The antibody covers a patch on the deaminase domain of cytidine deaminase from Actinobacillus succinogenes. The patch combines a loop bearing exposed aromatic rings and backbone groups with a neighbouring helical surface rich in leucine and glutamine.

Target sequence: THADPLVQAAADAAEQAYAPYSRALSGVALQVGTQSITGRYAENAAFNPSFLPLQCALNYRRLSGLSDVPVSRIVMAESQGGLSHRSITEQLAHSYLGLEIEYFAL

Starting antibody variable domains: VH: EVQLVESGGSVVQPGRALRLSCAASGIILNFFGMYWVRQAPGKGLEWLGYIKNFEGRTYYADSVKGRFTISRDNSKNTLYLQMNSLRIEDTAVYYCAKDVDELELFDDNDEVWGQGTTVTVSS VL: QSVLTQPRSVSGSPGQSVTISCTGTSSDVERYDFRSWYQQHPGKAPKFMIYDVSKRASGVPDRFSGSKSGNTASLIISGLQAEDEADYYCSSVTSGDTLVFGGGTQLTVL

Here is the predicted structure of the unmutated complex.
Amino acid sequence: THADPLVQAAADAAEQAYAPYSRALSGVALQVGTQSITGRYAENAAFNPSFLPLQCALNYRRLSGLSDVPVSRIVMAESQGGLSHRSITEQLAHSYLGLEIEYFAL
Amino acid sequence: EVQLVESGGSVVQPGRALRLSCAASGIILNFFGMYWVRQAPGKGLEWLGYIKNFEGRTYYADSVKGRFTISRDNSKNTLYLQMNSLRIEDTAVYYCAKDVDELELFDDNDEVWGQGTTVTVSS
Amino acid sequence: QSVLTQPRSVSGSPGQSVTISCTGTSSDVERYDFRSWYQQHPGKAPKFMIYDVSKRASGVPDRFSGSKSGNTASLIISGLQAEDEADYYCSSVTSGDTLVFGGGTQLTVL
Repeated sequence: THADPLVQAAADAAEQAYAPYSRALSGVALQVGTQSITGRYAENAAFNPSFLPLQCALNYRRLSGLSDVPVSRIVMAESQGGLSHRSITEQLAHSYLGLEIEYFAL
Repeated sequence: EVQLVESGGSVVQPGRALRLSCAASGIILNFFGMYWVRQAPGKGLEWLGYIKNFEGRTYYADSVKGRFTISRDNSKNTLYLQMNSLRIEDTAVYYCAKDVDELELFDDNDEVWGQGTTVTVSS
Repeated sequence: QSVLTQPRSVSGSPGQSVTISCTGTSSDVERYDFRSWYQQHPGKAPKFMIYDVSKRASGVPDRFSGSKSGNTASLIISGLQAEDEADYYCSSVTSGDTLVFGGGTQLTVL
């Protein structure tokens, strides 16, 4: 349990990540106006793309009609010891939103 | 503008090794699946292998499995093809390609190919 | 022999339509996940034309269209123009972890 609900949401999303090949678990929670939106890492086989948690969360925001509602926080939670998604997630956050992430190790 | 530029093609003897590079600009290469294709003189296109976005699992055509290795250096935004134990039949133009972006988060979601680099394997 | 069979050549006159076929050689219909069509002029890199069977790449005229039925993908070119004279390749994922190209079709515009 974590006192900050957004950190807890990111951690819960990371625990639900689908990473059968790398076992690298990560999740993201966005503050979008008064709502929160989560995304989890999902690995796919072969020619089907794998998706970062932030990609999934941003796509859900767009499909939910919230593209005009500002993102004020990006929280990322991630398992340790293996492949890290931190650097690439930071690049996506900067490129797409101009934001920094709040990173938490699990 | 998305660009892929292959380099490293040369004339080499059979049995030798060669590493090709594919430098990307206008995209962050790690977001996309990437693949290599070759075309021997007067022949069609032959897929060689694929590297997954993010975790980097690789898949290879049977014709090159065990001899060719695909890798990526994210700090240089560059894809590589290491070719070992080269044979005369490996003579071809080699292309790298960026796979499509199915989530459409980026404006440039089309597949992009480089211009190719020529490898000639000859005694 | 290619896993995907295309006719060696097809021809048509300006303004007509042609169809280029791409047929999987295995009877296992689930083996083929058809993907893309490419155009290649002599001395040039292949140009990405069609993806996901039927979606046009940016800047590709709507006279190019794609479809599939069973083990066969088709590229349809209507309103043929002289610049359409080129080689055309299809691609498919097979068995989930390999990609193959067809052998190519030379289109001549007469």

All structures and binding outcomes here are computational estimates, and none has been measured. Antibody residues are labelled heavy or light and numbered sequentially along each chain; unlabelled residues belong to the target. Each round mutates the template, the best design so far.

Round 1 changes heavy glutamate 55 to alanine in CDR-H2. The mutation is predicted to be strongly affinity-reducing. The glutamate hydrogen-bonds to Ser50 and lies against the similarly charged Glu43. Alanine removes both the repulsion and the bond, and no reliable complex emerges, suggesting that a polar group is useful here.

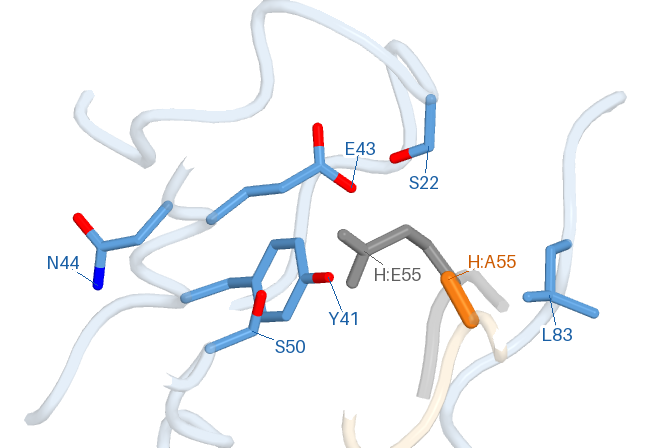
Heavy glutamate 55 to alanine near Glu43 and Ser50, with the old side chain gray, the new one orange and target residues blue. Dashes in these pictures mark polar contacts in a single prediction; the text goes by what most predictions agree on, which may be fewer bonds.

Round 2 changes heavy phenylalanine 54 to histidine, also in CDR-H2. The modelled interaction becomes far weaker. Phenylalanine rests against Ser50, Phe51, Leu52 and Ile88, a largely nonpolar site that may suit the smaller, polar imidazole poorly. The variant cannot be placed with confidence.

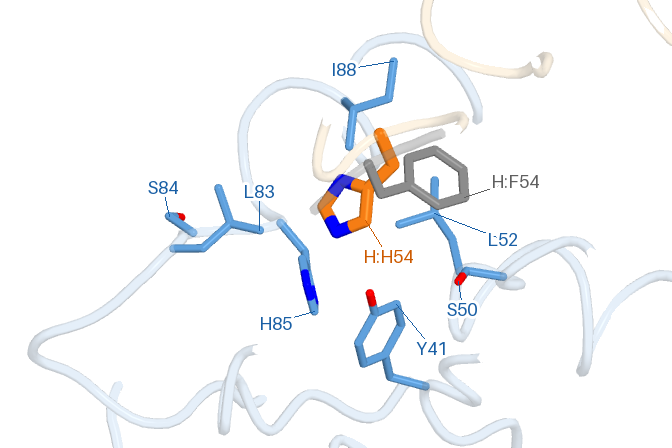
Heavy phenylalanine 54 to histidine beside Ser50, Leu52 and Ile88.

Round 3 changes heavy phenylalanine 31 to glycine in CDR-H1. The variant is expected to bind much less strongly. The original ring covers Leu52, Ile88 and Leu92. Glycine offers no side chain to bury them and adds flexibility, which may explain why its binding mode is uncertain.

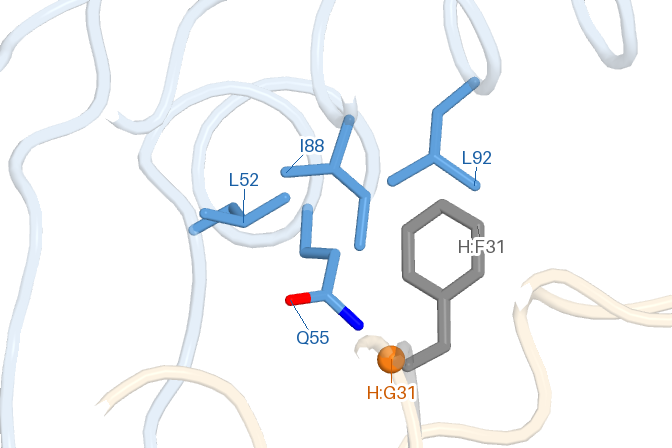
Heavy phenylalanine 31 to glycine beside Leu52, Ile88 and Leu92.

Round 4 changes heavy tyrosine 50 to isoleucine and heavy arginine 57 to isoleucine, both in CDR-H2. The predicted effect is far weaker binding. In the template, the tyrosine meets Phe47 and the arginine lies against Tyr21. The variant gives no dependable structure, and the loss cannot be assigned to either mutation.

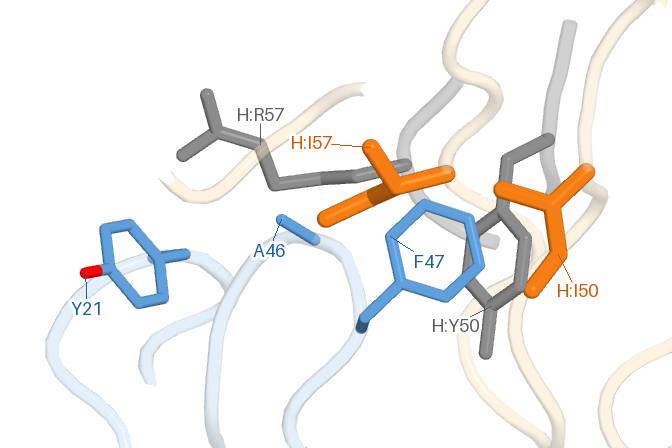
Isoleucines replacing heavy tyrosine 50 and arginine 57, with Tyr21 and Phe47.

Round 5 changes heavy glutamate 55 to serine and, in CDR-H3, heavy leucine 105 to phenylalanine. The pair appears neutral for predicted binding. Serine only grazes Glu43 and Leu83. Phenylalanine keeps the leucine's contact with Gln55, reaches Leu58 and Tyr96, and hydrogen-bonds to Tyr96 through its backbone. However, heavy Ile28 leaves Gln91, heavy Phe106 leaves Leu92, and heavy Lys52 loses its bond to Asn44. Gains and losses may cancel, and the template stays.

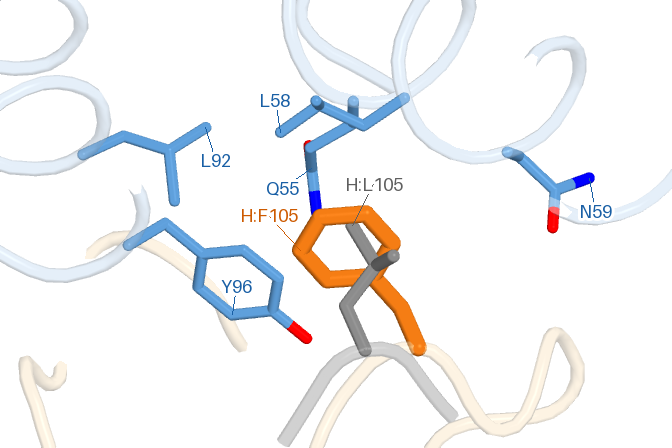
Heavy leucine 105 to phenylalanine beside Gln55, Leu58 and Tyr96.

Round 6 changes heavy glutamate 55 to proline and heavy arginine 57 to isoleucine. In the model, this looks like a far worse binder, with no trustworthy placement. Proline cannot reproduce the side-chain bond to Ser50 and constrains the loop, while isoleucine lacks arginine's reach toward Tyr21. Either could be responsible.

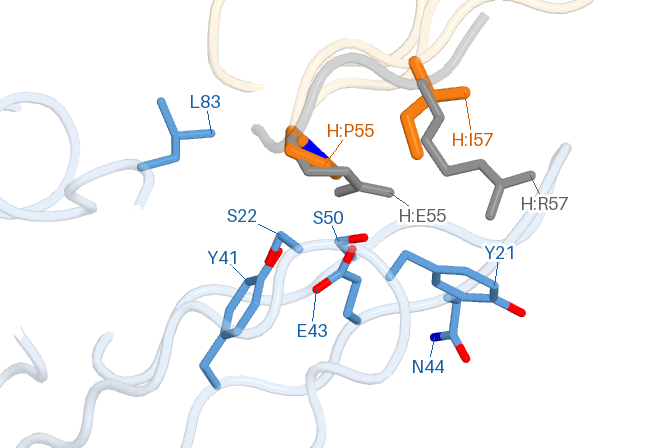
Heavy glutamate 55 to proline and arginine 57 to isoleucine, with Tyr21, Glu43 and Ser50.

Round 7 changes heavy isoleucine 28 to leucine in CDR-H1 and heavy phenylalanine 54 to isoleucine. The pair is computed to be affinity-neutral and is not retained. Leucine preserves the contact with Gln91. Isoleucine keeps Ser50 and Leu52, trading Phe51 and Ile88 for Tyr41. Compared with the histidine result, this suggests that nonpolar bulk matters more at heavy 54 than a ring as such.

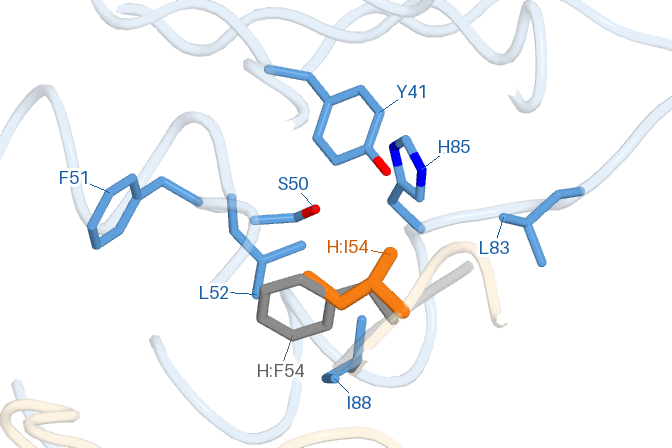
Heavy phenylalanine 54 to isoleucine beside Tyr41, Ser50 and Leu52.

Round 8 changes heavy tyrosine 50 to leucine. The predicted interaction is neither stronger nor weaker, so tyrosine stays. Leucine still meets Phe47 and also touches Ala46, while heavy Leu103 gains a backbone hydrogen bond to Arg62. An aliphatic side chain apparently covers Phe47 adequately.

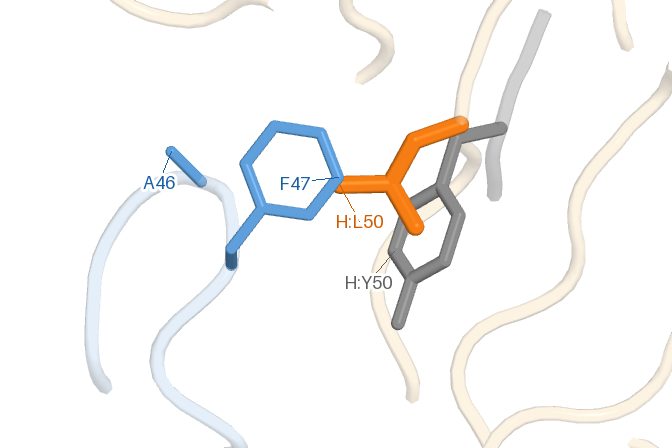
Heavy tyrosine 50 to leucine beside Ala46 and Phe47.

Round 9 changes heavy leucine 103 to glutamine and heavy leucine 105 to phenylalanine, both in CDR-H3. The variant is expected to bind more strongly and becomes the template. Glutamine keeps the contact with Phe51 but gives up Gln55. Phenylalanine extends from Gln55 to Leu58, Asn59, Leu92 and Tyr96, with a backbone hydrogen bond to Tyr96. Meanwhile heavy Asn53 gains Pro49, heavy Phe106 leaves Leu92, and heavy Lys52 loses its bond to Ala46. Broader coverage of the helices is a plausible cause, but neither mutation is tested alone.

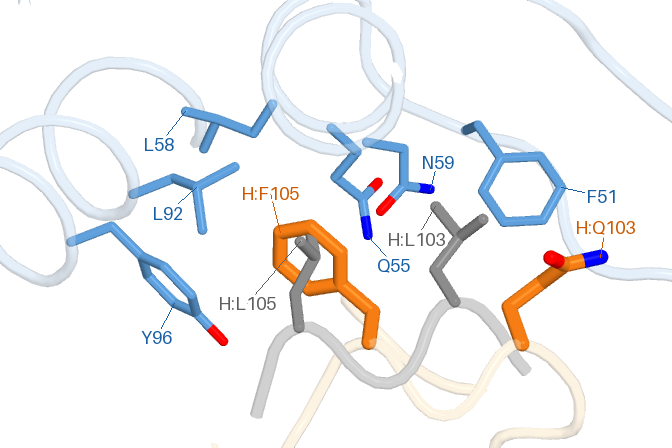
Heavy leucine 103 to glutamine and leucine 105 to phenylalanine, with Phe51, Gln55, Leu58 and Tyr96.

Round 10 changes heavy arginine 57 to tyrosine and heavy phenylalanine 105 to tryptophan. The predicted effect is much weaker binding. Tyrosine abandons Tyr21 and just brushes Ser22. Tryptophan retains Gln55 and Asn59 and picks up Phe51, but loses Leu58, Leu92 and Tyr96. The larger ring may fit poorly, although the lost arginine could matter as much.

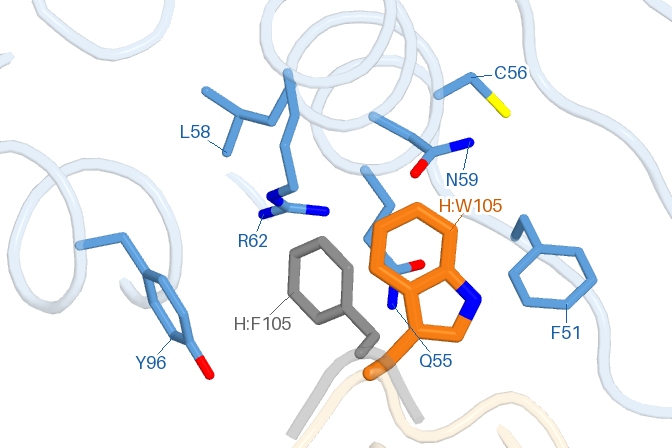
Heavy phenylalanine 105 to tryptophan beside Phe51, Gln55 and Asn59.

Round 11 changes heavy isoleucine 28 to threonine and heavy glutamate 55 to tyrosine. Together they appear to compromise predicted binding severely, leaving the complex ill-defined. Threonine offers Gln91 less nonpolar surface. The glutamate hydrogen-bonds to Tyr41 and Ser50 in this template, and a rigid phenol may be unable to match that geometry.

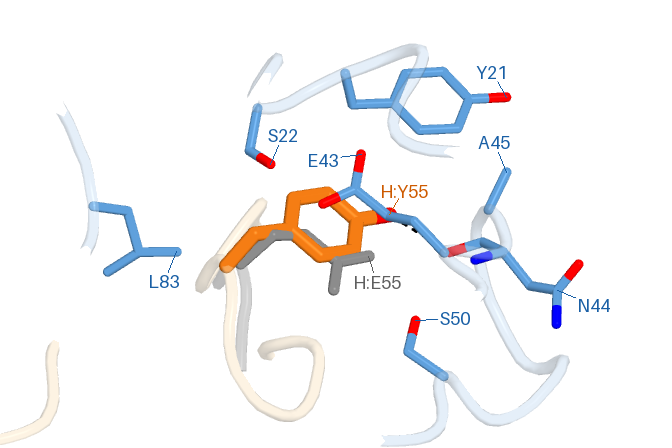
Heavy glutamate 55 to tyrosine near Glu43 and Ser50.

Round 12 changes heavy asparagine 53 to phenylalanine in CDR-H2 and heavy phenylalanine 106 to leucine in CDR-H3. The modelled variant looks like a far worse binder. Leucine settles against Tyr96, which the old ring scarcely touches. The new phenylalanine meets Ser50, Phe51 and Leu52 but forfeits asparagine's hydrogen bond to the Ser50 backbone. It may also displace its neighbours, since heavy Phe54 loses Ser50 and Phe51, and heavy Glu55 loses its bond to Tyr41.

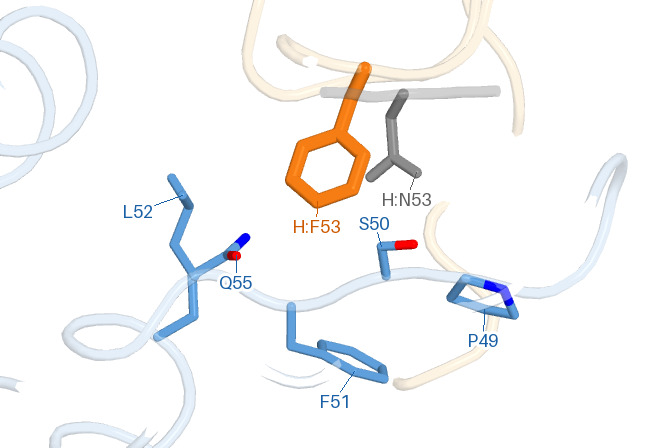
Heavy asparagine 53 to phenylalanine beside Ser50, Phe51 and Leu52.

Round 13 changes heavy tyrosine 35 to isoleucine in CDR-H1 and heavy tyrosine 59 to serine in CDR-H2. The pair is predicted to be affinity-reducing. Neither residue at heavy 35 makes a lasting target contact. Heavy Tyr59 rests on Ala46 and hydrogen-bonds to its backbone, whereas serine seems too short to do either. That is the visible loss, though heavy 35 may contribute indirectly.

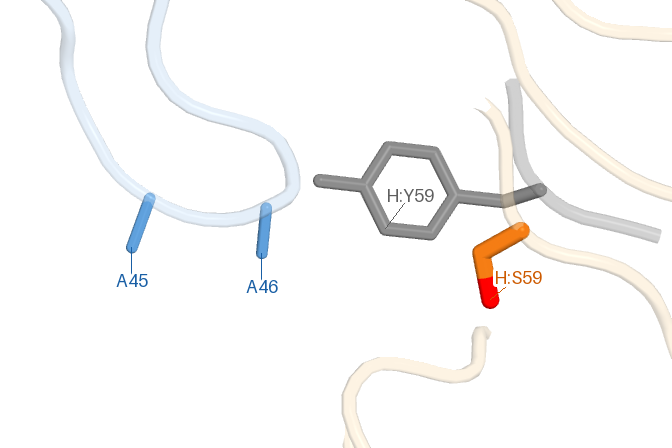
Heavy tyrosine 59 to serine near Ala45 and Ala46.

Round 14 changes heavy tyrosine 35 to valine and heavy phenylalanine 106 to methionine. The computed interaction becomes far weaker. Heavy 35 remains clear of the target, methionine skims Gln55 and Tyr96 as phenylalanine does, and heavy Phe105 loses Leu92. These small differences do not explain so large a drop.

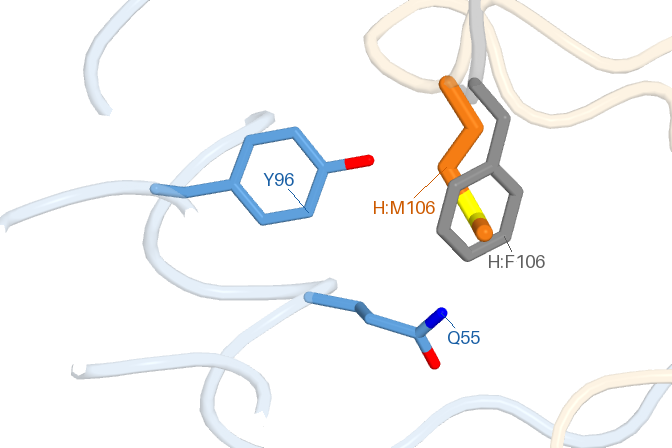
Heavy phenylalanine 106 to methionine near Gln55 and Tyr96.

Round 15 changes heavy phenylalanine 54 to tyrosine. The variant is expected to bind more strongly and becomes the template. The ring keeps Ser50, Phe51, Leu52 and Ile88, and now also touches and hydrogen-bonds to Gln55, although heavy Phe105 loses its backbone bond to Tyr96. Unlike histidine, tyrosine retains the benzene ring and puts a polar group at its tip, which probably accounts for the gain.

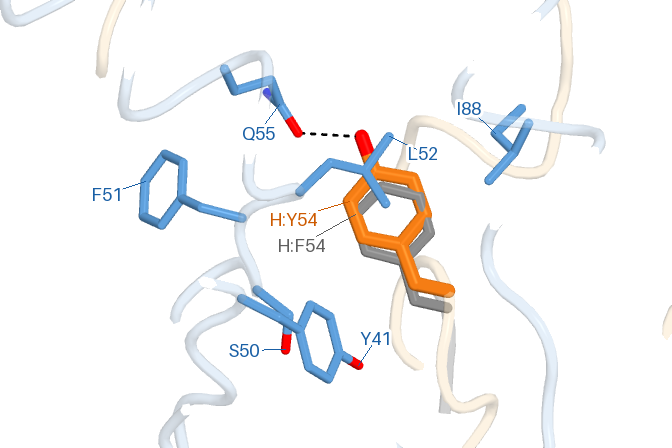
Heavy phenylalanine 54 to tyrosine beside Phe51, Leu52, Gln55 and Ile88.

This is the best design overall, carrying heavy Tyr54, Gln103 and Phe105. Its interface is modelled with confidence, and it is predicted to bind far better than the starting antibody.

Final sequence: VH: EVQLVESGGSVVQPGRALRLSCAASGIILNFFGMYWVRQAPGKGLEWLGYIKNYEGRTYYADSVKGRFTISRDNSKNTLYLQMNSLRIEDTAVYYCAKDVDEQEFFDDNDEVWGQGTTVTVSS VL: QSVLTQPRSVSGSPGQSVTISCTGTSSDVERYDFRSWYQQHPGKAPKFMIYDVSKRASGVPDRFSGSKSGNTASLIISGLQAEDEADYYCSSVTSGDTLVFGGGTQLTVL

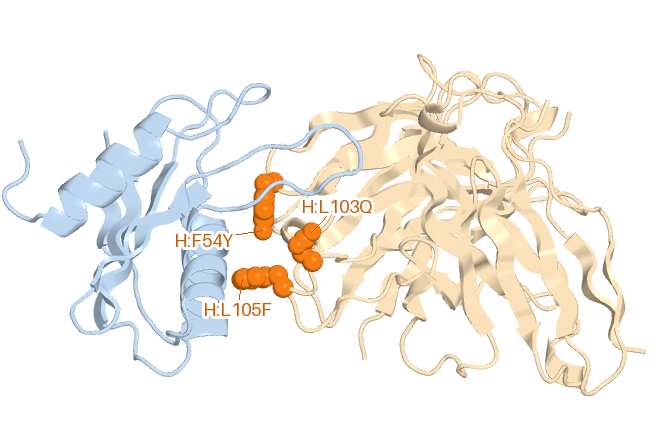
The final complex, with the target pale blue, the antibody pale orange and the mutated side chains as orange spheres.

Against this target, the predictions favor nonpolar cover for the hydrophobic surfaces. Heavy Phe31 covers Ile88 and Leu92, while heavy 54 covers Leu52, preferably as a tyrosine that also bonds to Gln55. Phenylalanine at heavy 105, paired with glutamine at heavy 103, suits the helix bearing Gln55, Leu58 and Asn59. Phe47 is enclosed by heavy Trp47, light Val93, light Leu99 and heavy 50, where tyrosine or leucine serves.

Along the loop, the predictions favor keeping hydrogen-bond partners: heavy Lys52 for the Asn44 and Asn48 backbone, heavy Asn53 and Glu55 for Ser50, and heavy Tyr59 for Ala46. They argue against glycine at heavy 31, histidine at heavy 54 and alanine at heavy 55, despite the nearby charge of Glu43. On the less certain evidence of paired mutations, they also discourage replacing heavy Arg57 or Tyr35, or introducing phenylalanine at heavy 53 or tryptophan at heavy 105.